Designing a minibinder against a bacterial YCII-related domain

The binder covered a mixed surface on a bacterial YCII-related domain-containing protein: a proline-bearing loop, the end of a short helix and neighbouring strands, with an aromatic ring and several acidic side chains on offer. The structures described here, like every gain, loss and tie, are computational estimates rather than measurements.

Target sequence: MKVIKKTFILLFDPGPNWDEKKEVEEQDYWDKHAKFIDKLFTKGKVVITGPIIHYDRIVIIYDAKDESEIRITFKDDPFIKNGILYLESVMEWNIRLDQRDK

Starting binder, 71 residues: NPLDRPEYTEEDKAQVIRVLDYFLSQGLMTPAERESVVRRLDRGRIRISPEEYIAILVELAAHRRAEQAAQ

The two are predicted to dock like this:
């Protein structure tokens, strides 16, 4: 089945419940969040993800049909539900070069 | 465009704080969360509009209310 999909840069910022004394992997709900992200990674939706070093933002490179799909999906993210992070921006990009694609 | 977003005015910050204080009075936000949000407001570290941020607070409070009802 062909599905038209696009690649997005997702930027997440610390929410009200983020603990500034902890790294992302030390935040409350980390294990549930990691399982949520692992499922999306196994499905090929999350392509690349990680925290920006020395900066309080998280990046996900994400394949989806549109922004609406992304916002619906991430409402179920334990970090979003519990105020650890919020989705600050969704930006479609045109990938010109990708050295990591094998 | 996230790069073009205007900074929060003092009125915007007050509006966010009023919402926080309402949810605090309902047991749906914590003093630690209020302190964290106030610090981020003062440092200019909230990159979405006040209306969008208030929507985040509303959704968080709704989630917590639902969790309390399920206990």
């Amino acid at each position: 089945m062909k599905v038209i999909k696009k690649t997005f840069i997702l930027l997440f910022d610390p929410g009200p419940n983020w603990d500034e004394k902890k790294e992302v992997e030390e935040q409350d709900y980390w294990d549930k969040h990691a399982k949520f992200i692992d499922k999306l990674f196994t499905k090929g939706k999350v392509v690349i993800t990680g925290p920006i070093i020395h900066y309080d933002r998280i990046v996900i490179i994400y394949d989806a049909k549109d922004e609406s799909e992304i916002r619906i999906t991430f409402k179920d993210d334990p970090f979003i539900k519990n105020g650890i992070l919020y989705l600050e921006s969704v930006m479609e990009w045109n990938i010109r070069l990708d050295q990591r694609d094998k | 465009n996230p790069l073009d977003r205007p900074e929060y005015t003092e009125e915007d910050k007050a509006q966010v704080i009023r919402v926080l204080d309402y949810f605090l009075s309902q047991g749906l936000m914590t003093p630690a969360e209020r302190e964290s949000v106030v610090r981020r407001l003062d440092r200019g570290r909230i990159r979405i509009s006040p209306e969008e941020y208030i929507a985040i607070l509303v959704e968080l409070a709704a989630h917590r209310r639902a969790e309390q009802a399920a206990q």

At the outset, the binder's E33, V37, L57 and L60 gathered around the target's P16, while its I48, Y53 and I56 lay against the target's Y86. Binder arginines at 39, 40, 43, 45 and 47 formed salt bridges with acids on the target, and the binder's H63 hydrogen-bonded to the target's N82. Each mutant was made from the running best and compared with it.

The first mutant combined P2M, E33R, L57K and L60Y, and it underperformed the starting design in silico by a wide margin. No reliable binding arrangement emerged. Except for P2, the replaced residues had all touched the target's P16. Charged or bulkier side chains may have suited that nonpolar ring poorly, though the substitutions could not be judged separately.

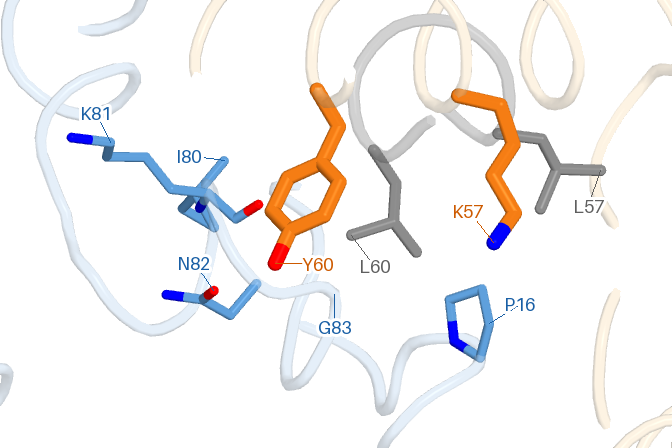
L60Y and L57K laid onto the earlier design's pose near target P16, N82 and G83, with old side chains gray, new ones orange and target residues blue. Each close-up shows one of several predicted models, with close polar atoms joined by dashes; the text counts only contacts that most of the models share.

E52Q, in the binder's third helix, outperformed the starting design in silico and became the running best. Neither glutamate nor glutamine made lasting contact with the target, so the contacts did not explain the gain. Removing a negative charge might have helped opposite an acidic surface.

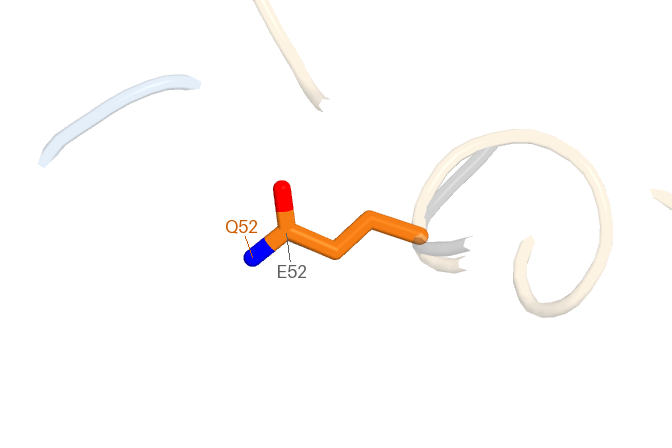
E52Q, with no target residue close enough to be drawn.

With I56V, performance was essentially unchanged, and isoleucine stayed. The smaller valine still rested against the target's Y86, suggesting that either branched hydrocarbon could serve there. Elsewhere, a salt bridge that the running best made between its R5 and the target's E88 disappeared without evident cost.

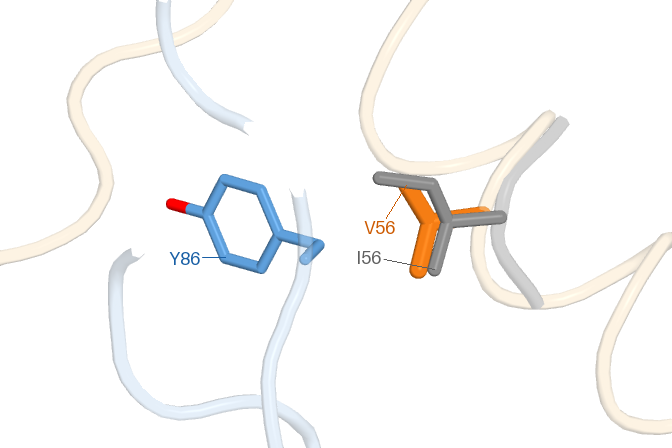
I56V beside target Y86.

R5K, in a loop near the start of the binder, also tied with the running best and was not kept. Lysine preserved both the positive charge and the salt bridge to the target's E88, so arginine appeared to offer nothing special here.

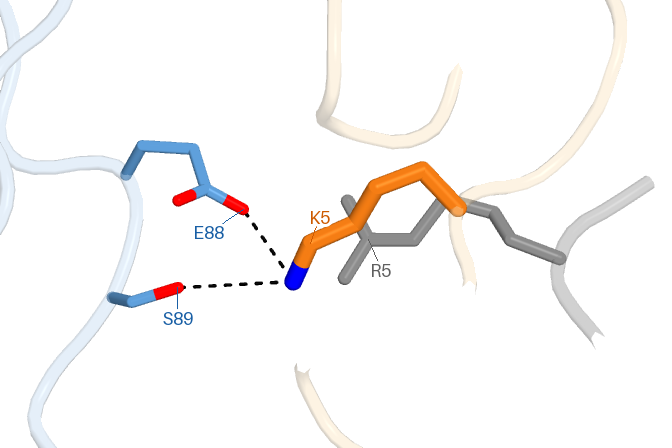
R5K near target E88 and S89.

The mutant carrying R40Y, R47E, L57Q and L60Q underperformed badly in silico. It could not be placed on the target with confidence. The binder's R40 and R47 had paired with the target's E20 and D13, respectively, and both leucines had covered the target's P16. Charge pairing and nonpolar contact were disturbed together, and either could have accounted for the drop.

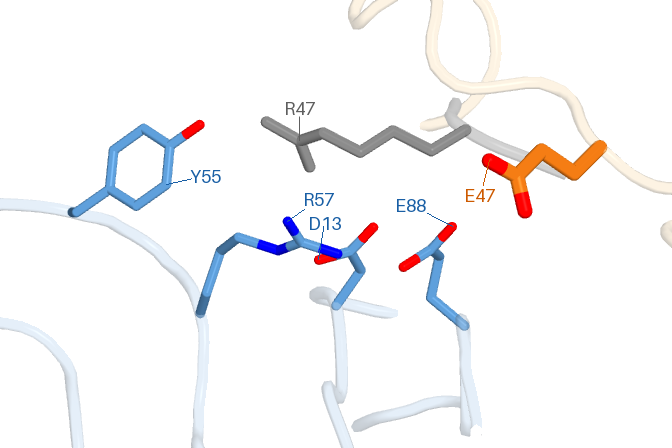
R47E laid onto the earlier design's pose near target D13, Y55, R57 and E88.

R43H, in the second helix, performed about as well as the running best, which was retained. Histidine gave up the arginine's salt bridge to the target's E20, and the binder's R39 lost its bridge to that glutamate too. Such pairings may be worth little when water can readily replace them.

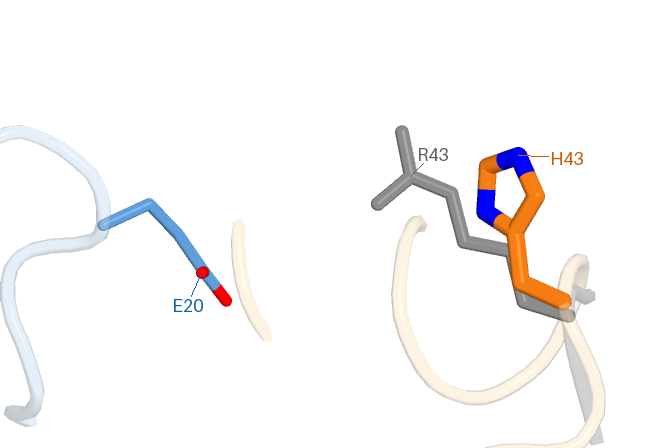
R43H near target E20.

Next came E33A, which outperformed the running best in silico and was carried forward. The binder's glutamate had lain against the target's P16 and N17, whereas alanine touched only P16. A methyl group could plausibly meet the proline without bringing a charge that needed to stay hydrated. A design could therefore improve while touching less of the target.

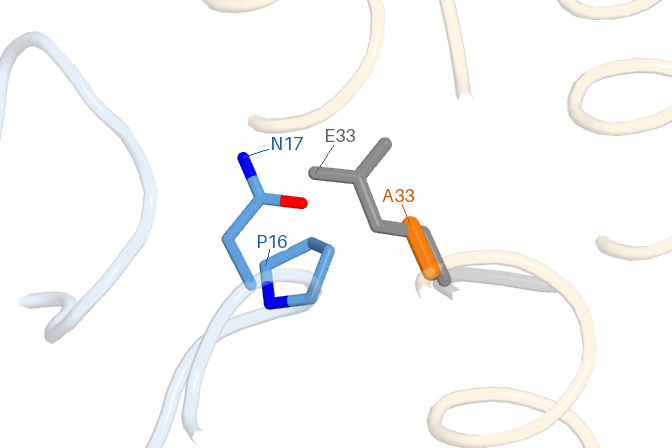
E33A beside target P16 and N17.

Together, A33L, S36A, R47H and I56F underperformed heavily in silico. The modelling found no convincing way for the pair to meet. Larger side chains at binder positions 33 and 56 may have crowded the target's P16 and Y86, and histidine was a short, mostly neutral replacement for the arginine paired with the target's D13. The binder's S36 had only grazed the target's P16 and W18. No single cause could be identified.

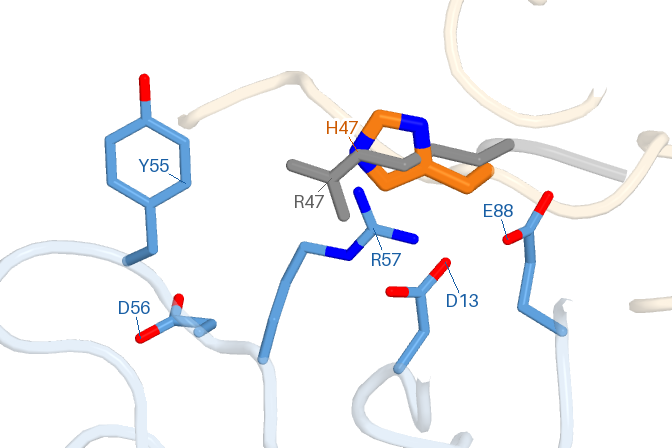
R47H near target D13, Y55, D56, R57 and E88.

A mutant with D42N, V58E, R64N and Q68L outperformed the running best in silico, and all four substitutions were adopted. None of these positions, one in the second helix and the rest in the third, engaged the target before or after. The binder's H63 did gain close contact with the target's N82, its hydrogen-bond partner. The third helix may have settled slightly differently, but no individual substitution could take the credit.

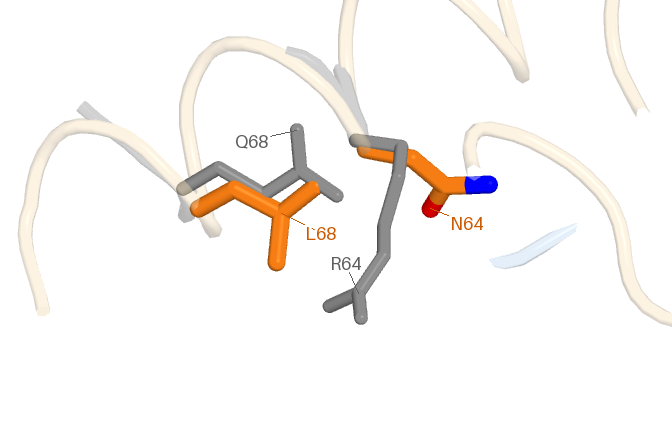
R64N and Q68L, with no target residue close enough to be drawn.

L24V, in the first helix, underperformed in silico and was discarded. Neither residue held a contact with the target, leaving the loss unexplained at the interface. Valine is smaller than leucine and less favorable in helices, so the binder's own fold may have suffered.

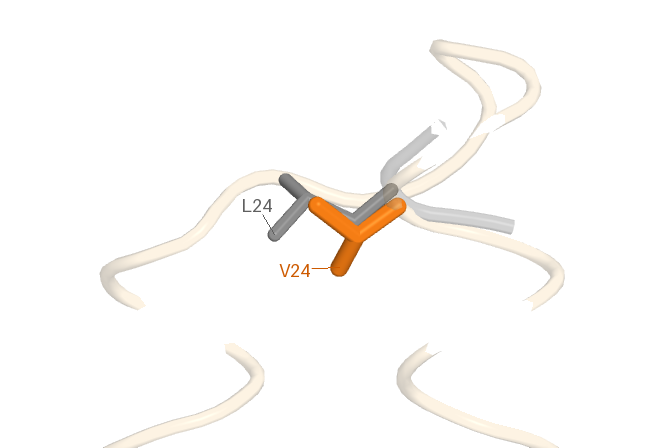
L24V, with no target residue close enough to be drawn.

The single substitution R47Q underperformed the running best in silico. From the loop between the second and third helices, the arginine had formed a salt bridge with the target's D13, hydrogen-bonded to its Y55 and lain against its R57 and E88. Glutamine kept only the E88 contact, and the binder's L57 also came away from the target's P16. Arginine's reach and charge apparently outweighed any repulsion from the target's R57, and it stayed.

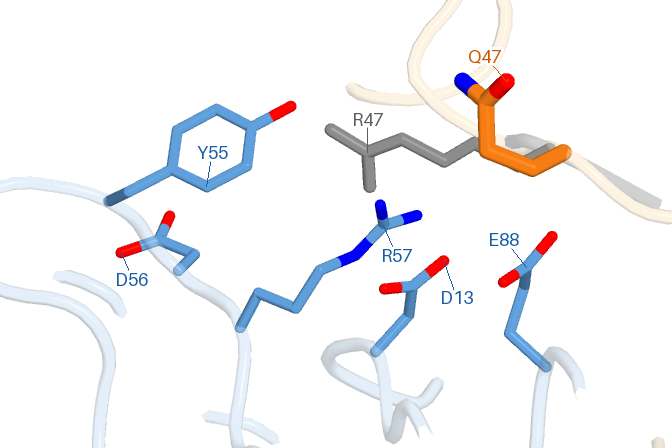
R47Q near target D13, Y55, D56, R57 and E88.

Combining R43F, I46L, I56L and L60I gave a mutant that underperformed markedly in silico. F43 lost the bridge to the target's E20, and L46 merely brushed the target's Y86, as isoleucine had. The binder's L56 reached the target's P16 as well as Y86, but its I60 no longer met the target's N82. The binder's A33, I48 and Y53 also lost contact with the target's P16, E88 and Y86, respectively. Since R43H had shed the same bridge harmlessly, a poorer fit among the nonpolar side chains seemed the likelier explanation.

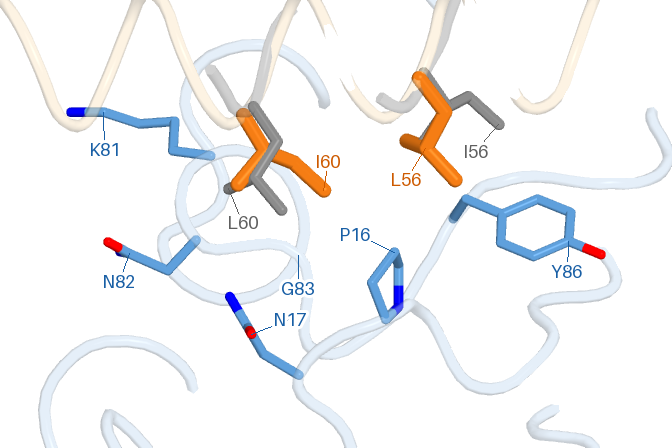
L60I and I56L near target P16, N82, G83 and Y86.

R5Q, I48V, L57Y and H63Q together underperformed severely in silico, yielding no trustworthy model of the complex. The substitutions removed the charge facing the target's E88, shortened a side chain against its Y86, enlarged one against its P16 and replaced the histidine bonded to its N82. Their separate effects remained unknown.

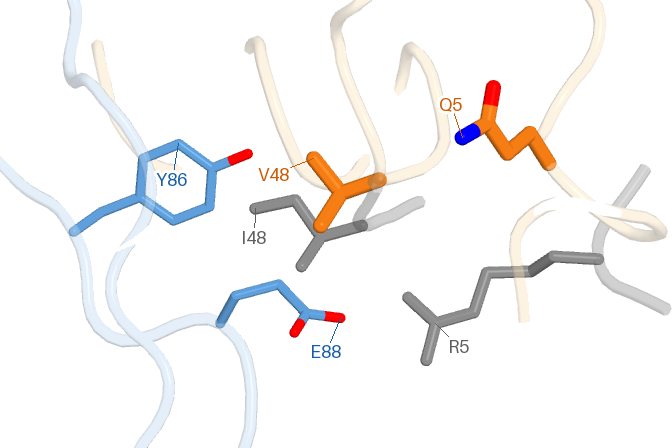
I48V and R5Q near target Y86 and E88.

On its own, L57E underperformed the running best in silico by a large margin. The binder's leucine had covered the target's P16, and with glutamate there the binder had no dependable placement. Burying a carboxylate against a proline ring would strip away its water and offer no partner in return. This suggested that the earlier lysine, glutamine and tyrosine at this position could have contributed to those mutants' losses.

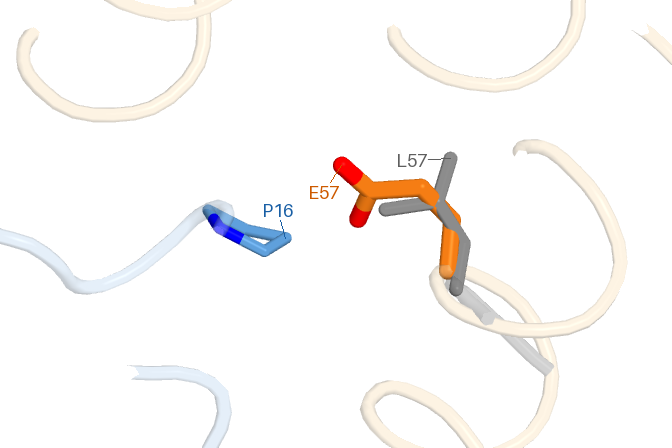
L57E beside target P16.

Another mutant joined R39Y, R40Y, I46N and H63W, and it underperformed greatly in silico. Its position on the target was left uncertain. The binder's R39 and R40 had both paired with the target's E20, and R40 had also reached the target's D56 and P14. Tyrosines could not supply those charges, while tryptophan may have been too bulky beside the target's K81 and N82. Asparagine replaced only a marginal contact with the target's Y86. These effects could not be disentangled.

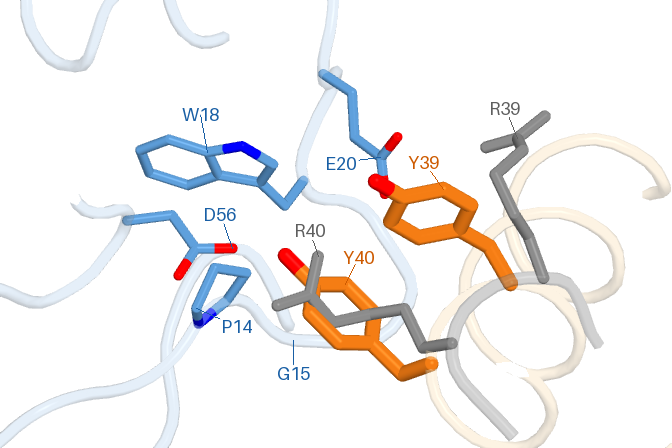
R40Y and R39Y laid onto the earlier design's pose near target P14, W18, E20 and D56.

The set A33S, R40F, R47Y and I56K likewise underperformed by far in silico. The binder's S33 gained a hydrogen bond to the target's N17, and the aromatic rings at 40 and 47 still lay against the target. However, the salt bridges from those positions to the target's D13, E20 and D56 vanished, along with the hydrogen bond to its Y55. The binder's K56 still touched the target's Y86 but brought a positive charge near the target's R71. Surface contact apparently could not compensate for mismatched charge.

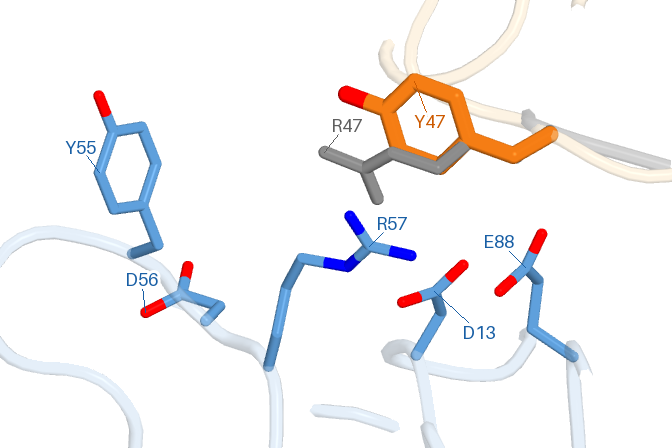
R47Y near target D13, Y55, D56, R57 and E88.

With V37F, R43H, I46Y and R47E, the design underperformed sharply in silico, and no credible complex was predicted. R43H had been tolerated alone. The binder's F37 and Y46 added bulk beside the target's P16 and Y86, respectively, while its E47 would have faced the target's acidic D13 and E88. That charge reversal was a plausible contributor given the R47Q result, though it was never tested alone.

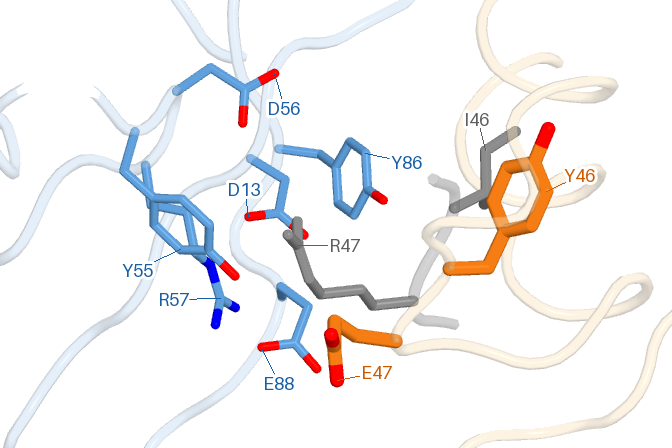
R47E and I46Y laid onto the earlier design's pose near target D13, R57, Y86 and E88.

The best design overall carried E33A, D42N, E52Q, V58E, R64N and Q68L. It far outperformed the starting design in silico, and its interface was predicted with confidence. Of the changed positions, only 33 touched the target.

Final binder: NPLDRPEYTEEDKAQVIRVLDYFLSQGLMTPAARESVVRRLNRGRIRISPEQYIAILEELAAHNRAELAAQ

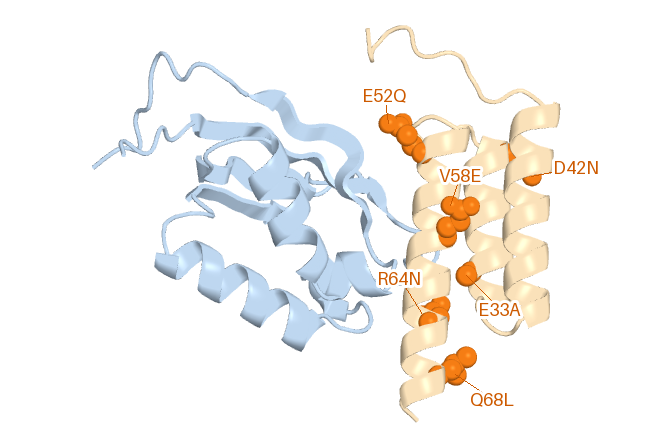
The whole final complex, with the target pale blue, the binder pale orange and the side chains that differ from the start as orange spheres.

For this target, the predictions favored a nonpolar cover over P16, supplied by the binder's A33, V37, L57 and L60. Leucine was strongly preferred to glutamate at 57, and alanine was preferred to glutamate at 33. The target's Y86 was met by the binder's I48, Y53 and I56, with valine also acceptable at 56, and the binder's H63 supplied a hydrogen bond to the target's N82.

Around these patches, the predictions favored arginine at binder position 47, reaching the target's D13 and Y55. The binder's R40, facing the target's E20 and D56, also looked worth keeping, although it was only changed in combinations. Binder positions 5 and 43 were more forgiving. The things to avoid were an acid against the target's P16, loss of the arginine at 47 and, more tentatively, added bulk or several simultaneous changes within the interface. Positions away from the target also deserved attention, since substitutions there moved predicted performance in both directions.